# An antibody Fv against a barstar family protein

The binder covers a largely helical face of a barstar family protein from Sphingomonadaceae, where acidic side chains lie among hydrophobic ones, and reaches onto a neighboring strand.

Target sequence: MRTIELDASNWRSFPDFYEALLAGLGAPDWHGRNLDALIDSMVYGGINTIERPFRIQVIGVATAGKDAVDELRNAIVALVEEGAECVISGDCASIEIGPAGKAD

Starting Fv: VH: QVQLVQSGAEVKKPGASVKVSCKASGYDFTYDKMHWVRQAPGQGLEWMGTIRTFSDRTNYAQKFQGRVSMTRDTSTSTVYMELSSLRYEDTAVYYCARTNHWIDPETGRIYYNSLLYWGQGTLVTVSS VL: QSVLTQPASVSGSPGQSITISCTGTSSDVEYSDRLSWYQQHPGKAPKLMIYEVSLRPSGVSSRFSGSKSGNTASLTISGLQAEDEADYYCFSSPNSRNKVFGGGTKLTVL

This is the structural model for those sequences.
């Protein structure tokens, strides 16, 4: 499983979250910087260089700006509802999106 | 103290529209989805759709596509469901229901509690 | 269009165990853990009894348990009590676009 590490320690606001995450996913420049666009690309695929299955590992969360951490939490909540396995513990967070191949 | 309080019962004629409100309190309105579920008299539960309260993104059951509209007002922590072109078979109790997430303090794992919180229901009667 | 099939009714005597089945597609049951069970007494809103196949929310008796095997999920009620007489629904929500309730099962306690 591919693991993408993001260091959140210097994130100040929610655009920093999107910039880091989208760069890690190999997202195109036209990718929306909102939760609905993230769900479309991370869960349904066909947009980013990185395709499921993958893991996002975020470190340095405790020192990140509140606005950025709030958006990370919003993304986690939305992705858990889509079937992602997510952990928030101490200074770290992780998002795991398992293999595609469900009969949709 | 999570509460979902819905608007009162309504009587409508065929062809009209109805708009049911669901006011949320006791939690952060912007982090989860609100679902609408209906139940015709003597019948089972039927999922109608969802709205994400942080983005207005909606997903509607195919049966209701084109007749249902779900909206939100974050300033009042309220979601609305509007059903148009009403028919006699739309007579039902309409529920709002909220998902919840839960973080295990020992592992940090996040769990999705399906439809944990429910409104009291709103009876919509379609009659001549 | 997904369909979750439940028996129309089941019955049991006080103290017995009963099981209610919920059968669907692989995408709704086997390959997704977003399956939950609801209890509904007459005139009341549904109450969540089981989520994530087998987890109980706070305040739900351990007499209620859930499991799945292949394309069939099961709700088991042990030590059956008169108050357990209600309608029971399974619900599958594998993603944001595909959500379905089972047809419901009326439990009668004799």
């Amino acid at each position: 499983m591919r693991t993408i590490e993001l260091d959140a320690s210097n994130w100040r606001s929610f655009p920093d979250f999107y910039e880091a995450l989208l760069a890690g996913l190999g997202a195109p420049d036209w990718h929306g910087r909102n939760l609905d666009a993230l769900i479309d690309s991370m869960v349904y695929g066909g947009i980013n260089t990185i395709e499921r299955p993958f893991r996002i590992q975020v470190i340095g969360v405790a020192t990140a700006g509140k606005d950025a951490v709030d958006e990370l939490r919003n993304a986690i909540v939305a992705l858990v509802e889509e079937g992602a396995e997510c952990v928030i513990s101490g200074d770290c967070a992780s998002i795991e999106i398992g293999p595609a191949g469900k009969a949709d | 103290q999570v509460q979902l309080v819905q608007s009162g019962a309504e009587v409508k004629k065929p062809g009209a529209s109805v708009k049911v409100s669901c006011k949320a309190s006791g939690y952060d309105f912007t982090y989860d989805k609100m679902h609408w579920v209906r139940q015709a008299p003597g019948q089972g539960l039927e999922w109608m759709g969802t709205i994400r309260t942080f983005s207005d993104r909606t997903n509607y059951a195919q049966k209701f596509q084109g007749r249902v509209s779900m909206t939100r007002d974050t300033s009042t922590s309220t979601v609305y469901m509007e059903l148009s072109s009403l028919r006699y078979e739309d007579t039902a109790v309409y529920y709002c229901a909220r998902t919840n997430h839960w973080i295990d303090p020992e592992t940090g794992r996040i769990y999705y509690n399906s439809l944990l919180y429910w409104g009291q229901g709103t009876l919509v009667t379609v009659s001549s | 269009q997904s369909v979750l099939t439940q028996p129309a009714s089941v019955s049991g005597s006080p103290g017995q165990s009963i099981t209610i089945s919920c059968t669907g597609t692989s995408s709704d049951v086997e390959y997704s853990d977003r399956l939950s069970w609801y209890q509904q007494h007459p005139g009341k809103a549904p109450k969540l009894m089981i989520y994530e196949v087998s987890l109980r929310p706070s305040g739900v008796s351990s007499r209620f348990s859930g499991s799945k095997s292949g394309n069939t999920a099961s709700l088991t009620i042990s030590g059956l009590q008169a108050e357990d007489e209600a309608d029971y629904y399974c619900f599958s929500s594998p993603n944001s676009r595909n959500k379905v309730f089972g047809g419901g099962t009326k439990l009668t306690v004799l």

H: and L: mark the binder's heavy and light chains, each numbered sequentially; residues without a prefix are the target's. All structures and effects on binding are computed predictions, not measurements.

Initially, CDR-H2 meets L35, D36, D40, A78 and E82. CDR-H3 covers V77, V80 and E81 and pairs with the backbone of C86 and I88, while CDR-L3 reaches D40, Y44 and E82. Each step modifies the running best, and only improvements are carried forward.

## Step 1: L:S27R/L:R97N

If L:S27R/L:R97N is tested, it is predicted to come out far behind the running best. Beforehand, L:S27 in CDR-L1 hydrogen-bonds to the A103 backbone, and L:R97 in CDR-L3 forms a salt bridge with D40 and rests against Y44. The variant cannot be placed reliably, and neither substitution can be blamed alone.

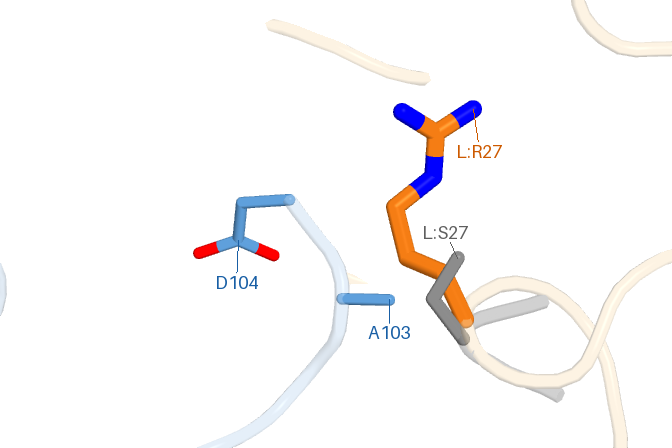
L:S27R is overlaid on the earlier pose near A103 and D104, with the old side chain gray, the new one orange and target residues blue. Each close-up shows one of several predicted models, with close polar atoms joined by dashes; the text goes by what most predictions agree on, which may be fewer bonds.

## Step 2: H:Y112F

Relative to the running best, H:Y112F leaves the predicted association about the same. Removing this CDR-H3 hydroxyl costs a hydrogen bond to E81, but the ring lies against V77, V80 and E81. That packing may offset the loss, along with hydrogen bonds lost elsewhere to C86 and Y44.

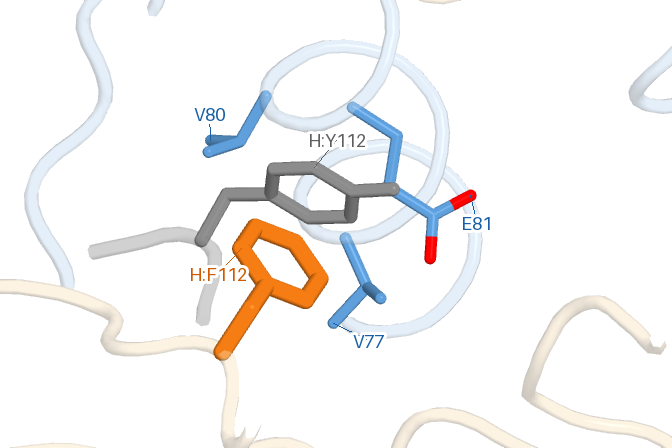
H:Y112F is shown with V77, V80 and E81.

## Step 3: H:G108E/L:S96P

Modeling suggests that H:G108E/L:S96P greatly loosens binding. H:G108 in CDR-H3 pairs with the I88 backbone, and L:S96 in CDR-L3 hydrogen-bonds to Y44 and E82. The variant has no dependable pose. Glutamate restricts the backbone more than glycine, and proline lacks both the hydroxyl and the amide hydrogen, so either could be responsible.

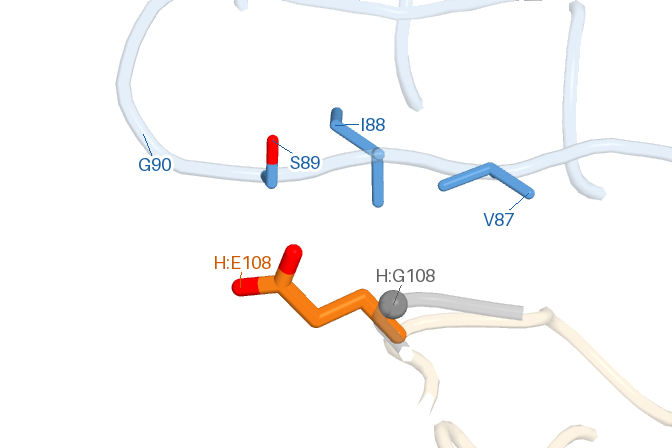
H:G108E appears beside V87, I88, S89 and G90.

## Step 4: H:T107L

Consider H:T107L, which is predicted to worsen binding. This CDR-H3 threonine only grazes V87 and S89, yet with leucine the binder's placement becomes uncertain. Such light contacts do not explain the loss.

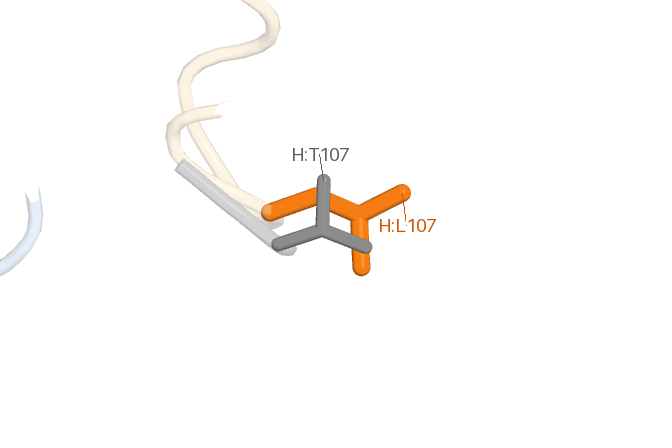
H:T107L is shown with no target residue close enough to draw.

## Step 5: L:R97K

Think of L:R97K as roughly neutral for predicted binding. Lysine keeps the charge but loses the D40 salt bridge and only brushes Y44; the hydrogen bond from H:S55 to D36 also goes. Arginine's particular contacts therefore seem dispensable.

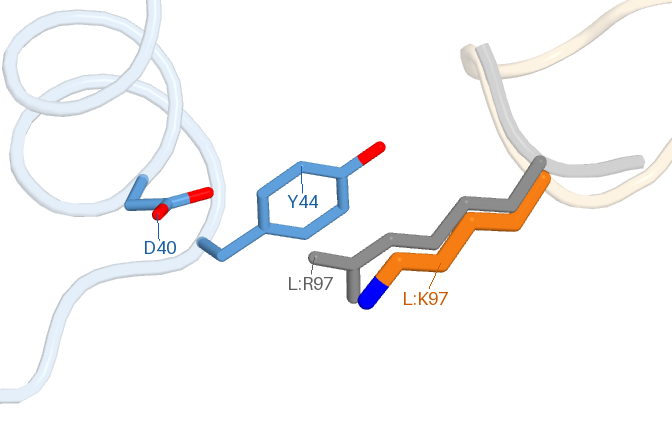
L:R97K is shown with D40 and Y44.

## Step 6: H:R57K

If H:R57K is tested, it is expected to finish level with the running best. In CDR-H2, lysine still lies against D36 but gives up the D40 salt bridge, while L:Y31 gains contact with K102. This bridge to D40 also appears optional.

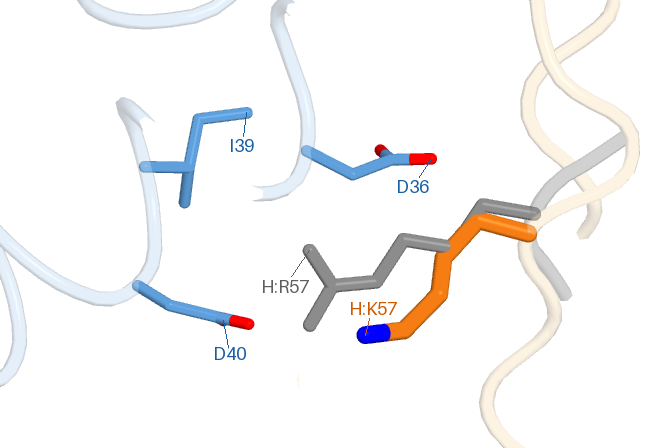
H:R57K appears with D36, I39 and D40.

## Step 7: H:Y112I

Relative to the running best, H:Y112I strengthens the predicted association and is carried forward. Isoleucine gives up the E81 hydrogen bond and sits against V80 and E81. Elsewhere, H:Y31 and H:H101 gain contacts with R73, while hydrogen bonds to D36 and Y44 disappear. Since phenylalanine brings no gain, a compact, branched hydrophobe may fit this helix better than a ring.

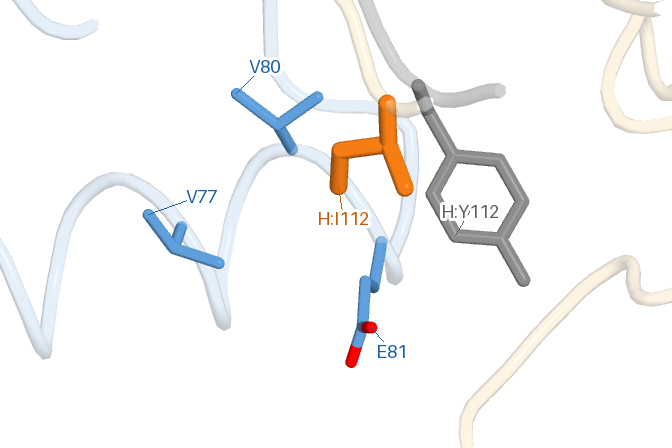
H:Y112I is shown with V77, V80 and E81.

## Step 8: H:F54V

The modeled complex suggests that H:F54V hardly changes binding. The CDR-H2 ring rests on L35 and N74, which the shorter valine scarcely reaches. That packing apparently contributes little.

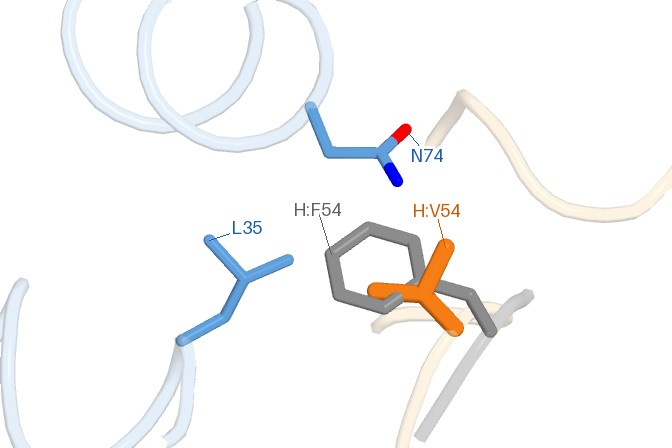
H:F54V appears near L35 and N74, with the old binder overlaid on the new pose.

## Step 9: L:R34Y

Consider L:R34Y, which tends to leave computed binding alone. Tyrosine keeps this CDR-L1 position against V80 but drops the hydrogen bond to its backbone, and H:I110 loses its backbone bond to C86. Retaining the packing may be enough.

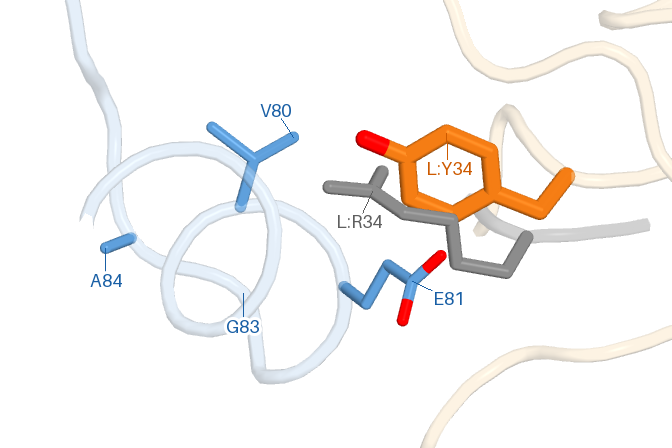
L:R34Y is shown with V80, E81, G83 and A84.

## Step 10: H:R57S

Think of H:R57S as a neutral substitution in the model. In the running best, arginine now forms its salt bridge with D36. Serine hydrogen-bonds to the same carboxylate, while H:F54 slips off L35. A positive charge seems unnecessary here.

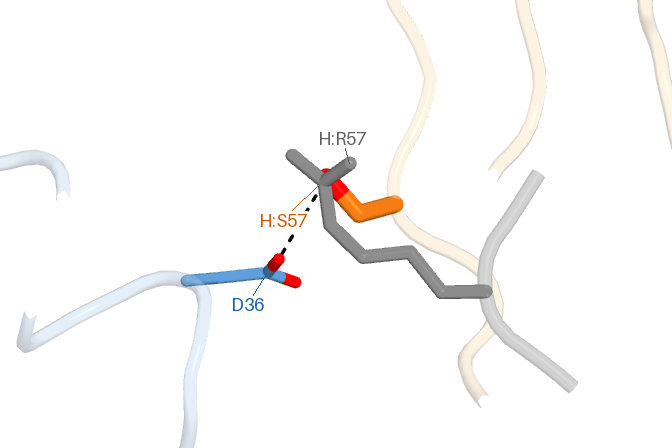
H:R57S appears beside D36.

## Step 11: H:R52D

If H:R52D is tested, it is predicted to come out about level with the running best. This CDR-H2 arginine currently pairs with E81, whereas aspartate makes no lasting contact. Neighbors may compensate for the charge reversal: H:R57 gains a salt bridge with E82 and contact with I39, and H:S55 meets L35.

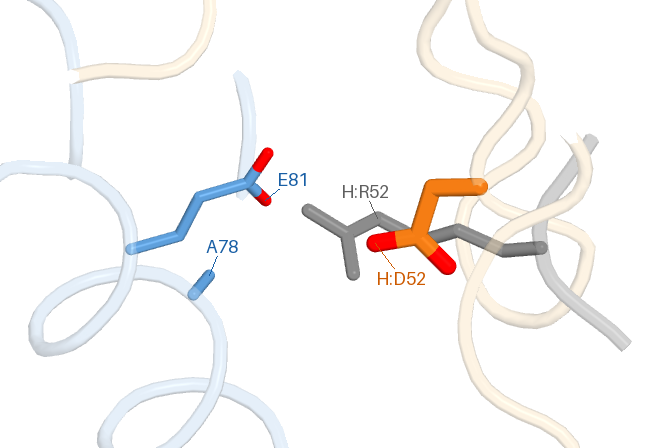
H:R52D is shown with A78 and E81.

## Step 12: H:T107F/H:R109E

Relative to the running best, H:T107F/H:R109E greatly weakens the predicted association. H:F107 remains peripheral, like the threonine. H:R109 only skims the strand, but glutamate forms a salt bridge with R73 and a backbone bond with I88. The pose shifts, H:G108 loses its own bond to I88, and H:H101 leaves R73 and V77. The new contacts may come at the cost of CDR-H3's alignment, though neither substitution is isolated.

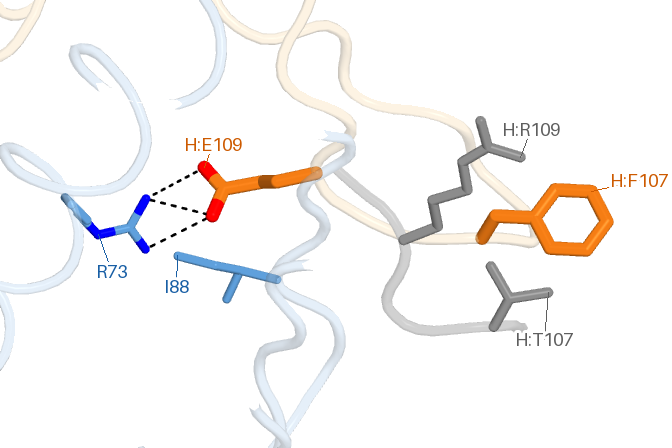
H:T107F/H:R109E appears with R73 and I88, with the old binder overlaid on the new pose.

## Step 13: H:G108T

The modeled complex suggests that H:G108T loosens binding sharply. Threonine keeps the backbone bond to I88, adds a side-chain hydrogen bond there, and touches I88 and S89. Elsewhere, salt bridges to E81 and D36 give way to other polar contacts. These exchanges do not explain so large a loss. Together with step 3, it hints that the loop needs a backbone shape accessible to glycine.

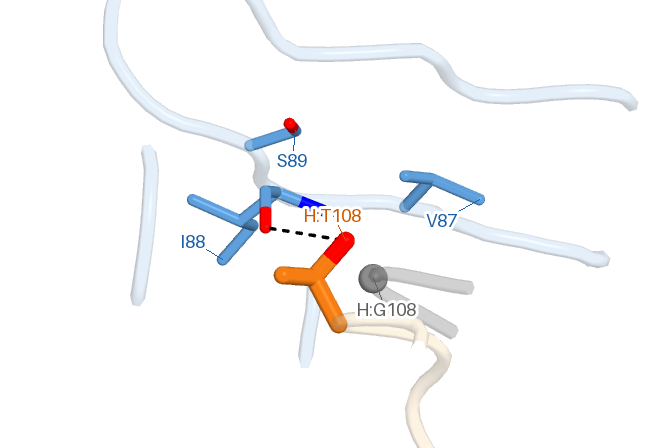
H:G108T is shown with V87, I88 and S89.

## Step 14: H:T99P/L:S96D

Consider H:T99P/L:S96D, which is predicted to improve binding and joins the running best. At the base of CDR-H3, threonine has no stable contact and proline just reaches E81. L:D96 keeps serine's backbone bond to E82 but replaces the side-chain bond with a nearby like charge, normally a penalty.

Elsewhere, H:K33 gains a salt bridge with E82, H:R52 meets I39 and H:S55 regains D36, while H:Y31 leaves R73 and H:R57 loses its D36 bridge. Proline may stiffen the loop helpfully, but the credit belongs to the pair.

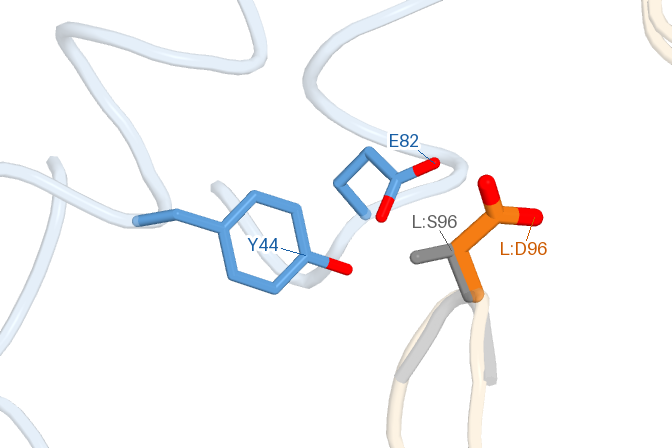
L:S96D appears near Y44 and E82, with the old binder overlaid on the new pose.

## Step 15: H:F54L/H:I112K

Think of H:F54L/H:I112K as a major downgrade to predicted binding. H:F54 contacts L35 and H:I112 lies against V80 and E81, but the variant yields no trustworthy pose. Because H:F54V is tolerated, lysine beside the hydrophobic V80 is the likelier cause despite the nearby glutamate, although it is not tested alone.

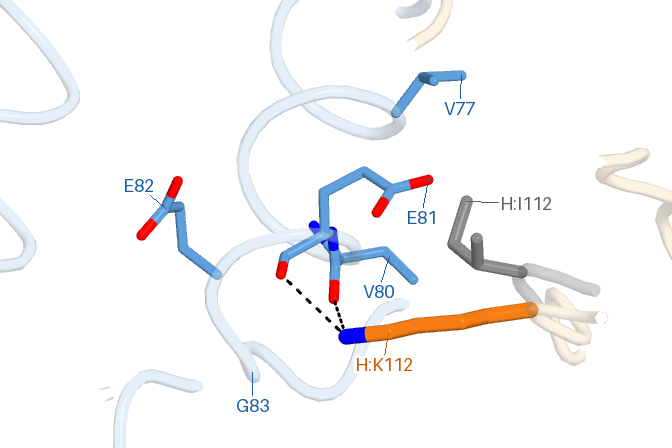
H:I112K is shown with V77, V80, E81, E82 and G83.

## Step 16: H:F54Y

If H:F54Y is tested, it is expected to roughly match the running best. Either ring rests on L35, and the hydroxyl finds no new partner. L:R34 loses its packing against V80 at little apparent cost.

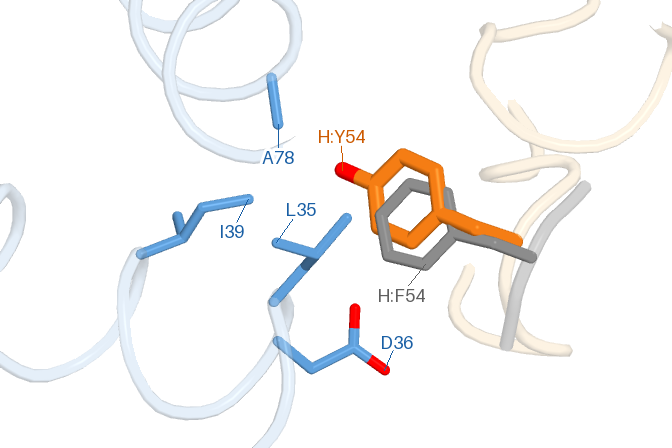
H:F54Y appears with L35, D36, I39 and A78.

## Step 17: H:Y31T

Relative to the running best, H:Y31T strengthens the computed association and is kept. The CDR-H1 tyrosine leans on N74, whereas threonine only grazes N74 and V77. Across the interface, L:S26 gains hydrogen bonds to D104 and L:Y31 leaves K102. The smaller residue may let the Fv settle differently; its own contacts do not explain the gain.

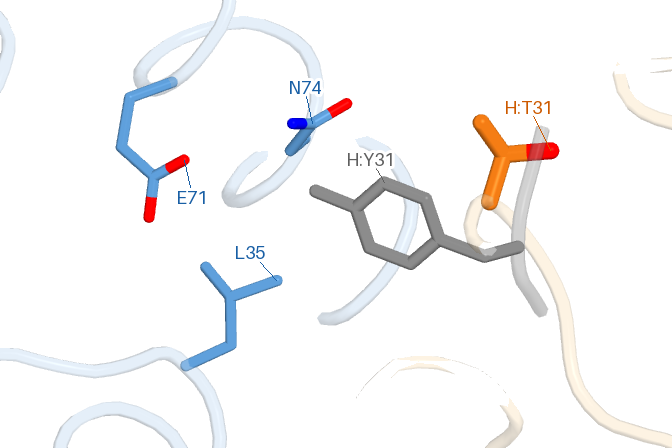
H:Y31T is shown with L35, E71 and N74.

## The resulting design

The overall best carries H:Y31T/H:T99P/H:Y112I/L:S96D. Its predicted binding is far better than the starting design's, with moderate confidence in the modeled interface.

Final Fv: VH: QVQLVQSGAEVKKPGASVKVSCKASGYDFTTDKMHWVRQAPGQGLEWMGTIRTFSDRTNYAQKFQGRVSMTRDTSTSTVYMELSSLRYEDTAVYYCARPNHWIDPETGRIYINSLLYWGQGTLVTVSS VL: QSVLTQPASVSGSPGQSITISCTGTSSDVEYSDRLSWYQQHPGKAPKLMIYEVSLRPSGVSSRFSGSKSGNTASLTISGLQAEDEADYYCFSSPNDRNKVFGGGTKLTVL

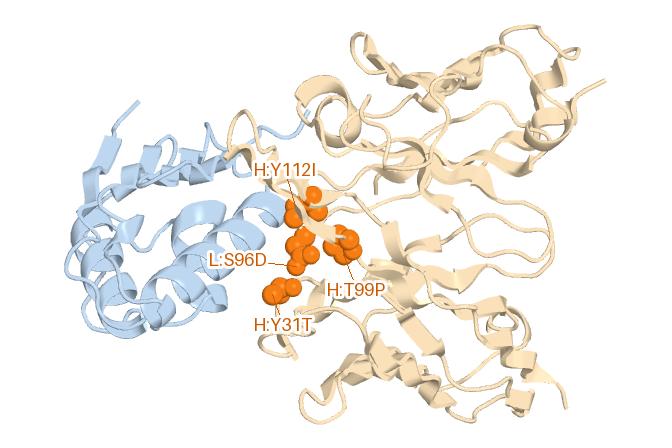
The final complex shows the target in pale blue, the binder in pale orange and the substituted side chains as orange spheres.

## What this target wants

The predictions favor a CDR-H3 that pairs with the target's strand and lays hydrophobic side chains on the adjacent helix. That means glycine at H:108 against I88, the isoleucine retained at H:110 bonding to C86 and contacting I76 and V80, and isoleucine at H:112 over V80 and E81. They also favor threonine over tyrosine at H:31, and H:P99 together with L:D96.

H:K33, H:R52 and H:R57 supply salt bridges to the acidic patch of D36, D40 and E82, although those probed appear individually replaceable. H:54 accepts valine or either aromatic tried alone.

The predictions argue against replacing H:G108 or putting a bulky hydrophobe at H:107. Less certainly, because the evidence comes from paired substitutions, they disfavor lysine at H:112, glutamate at H:109, proline at L:96 and L:S27R/L:R97N. Preserving the fit of CDR-H3 appears to matter more than adding contacts.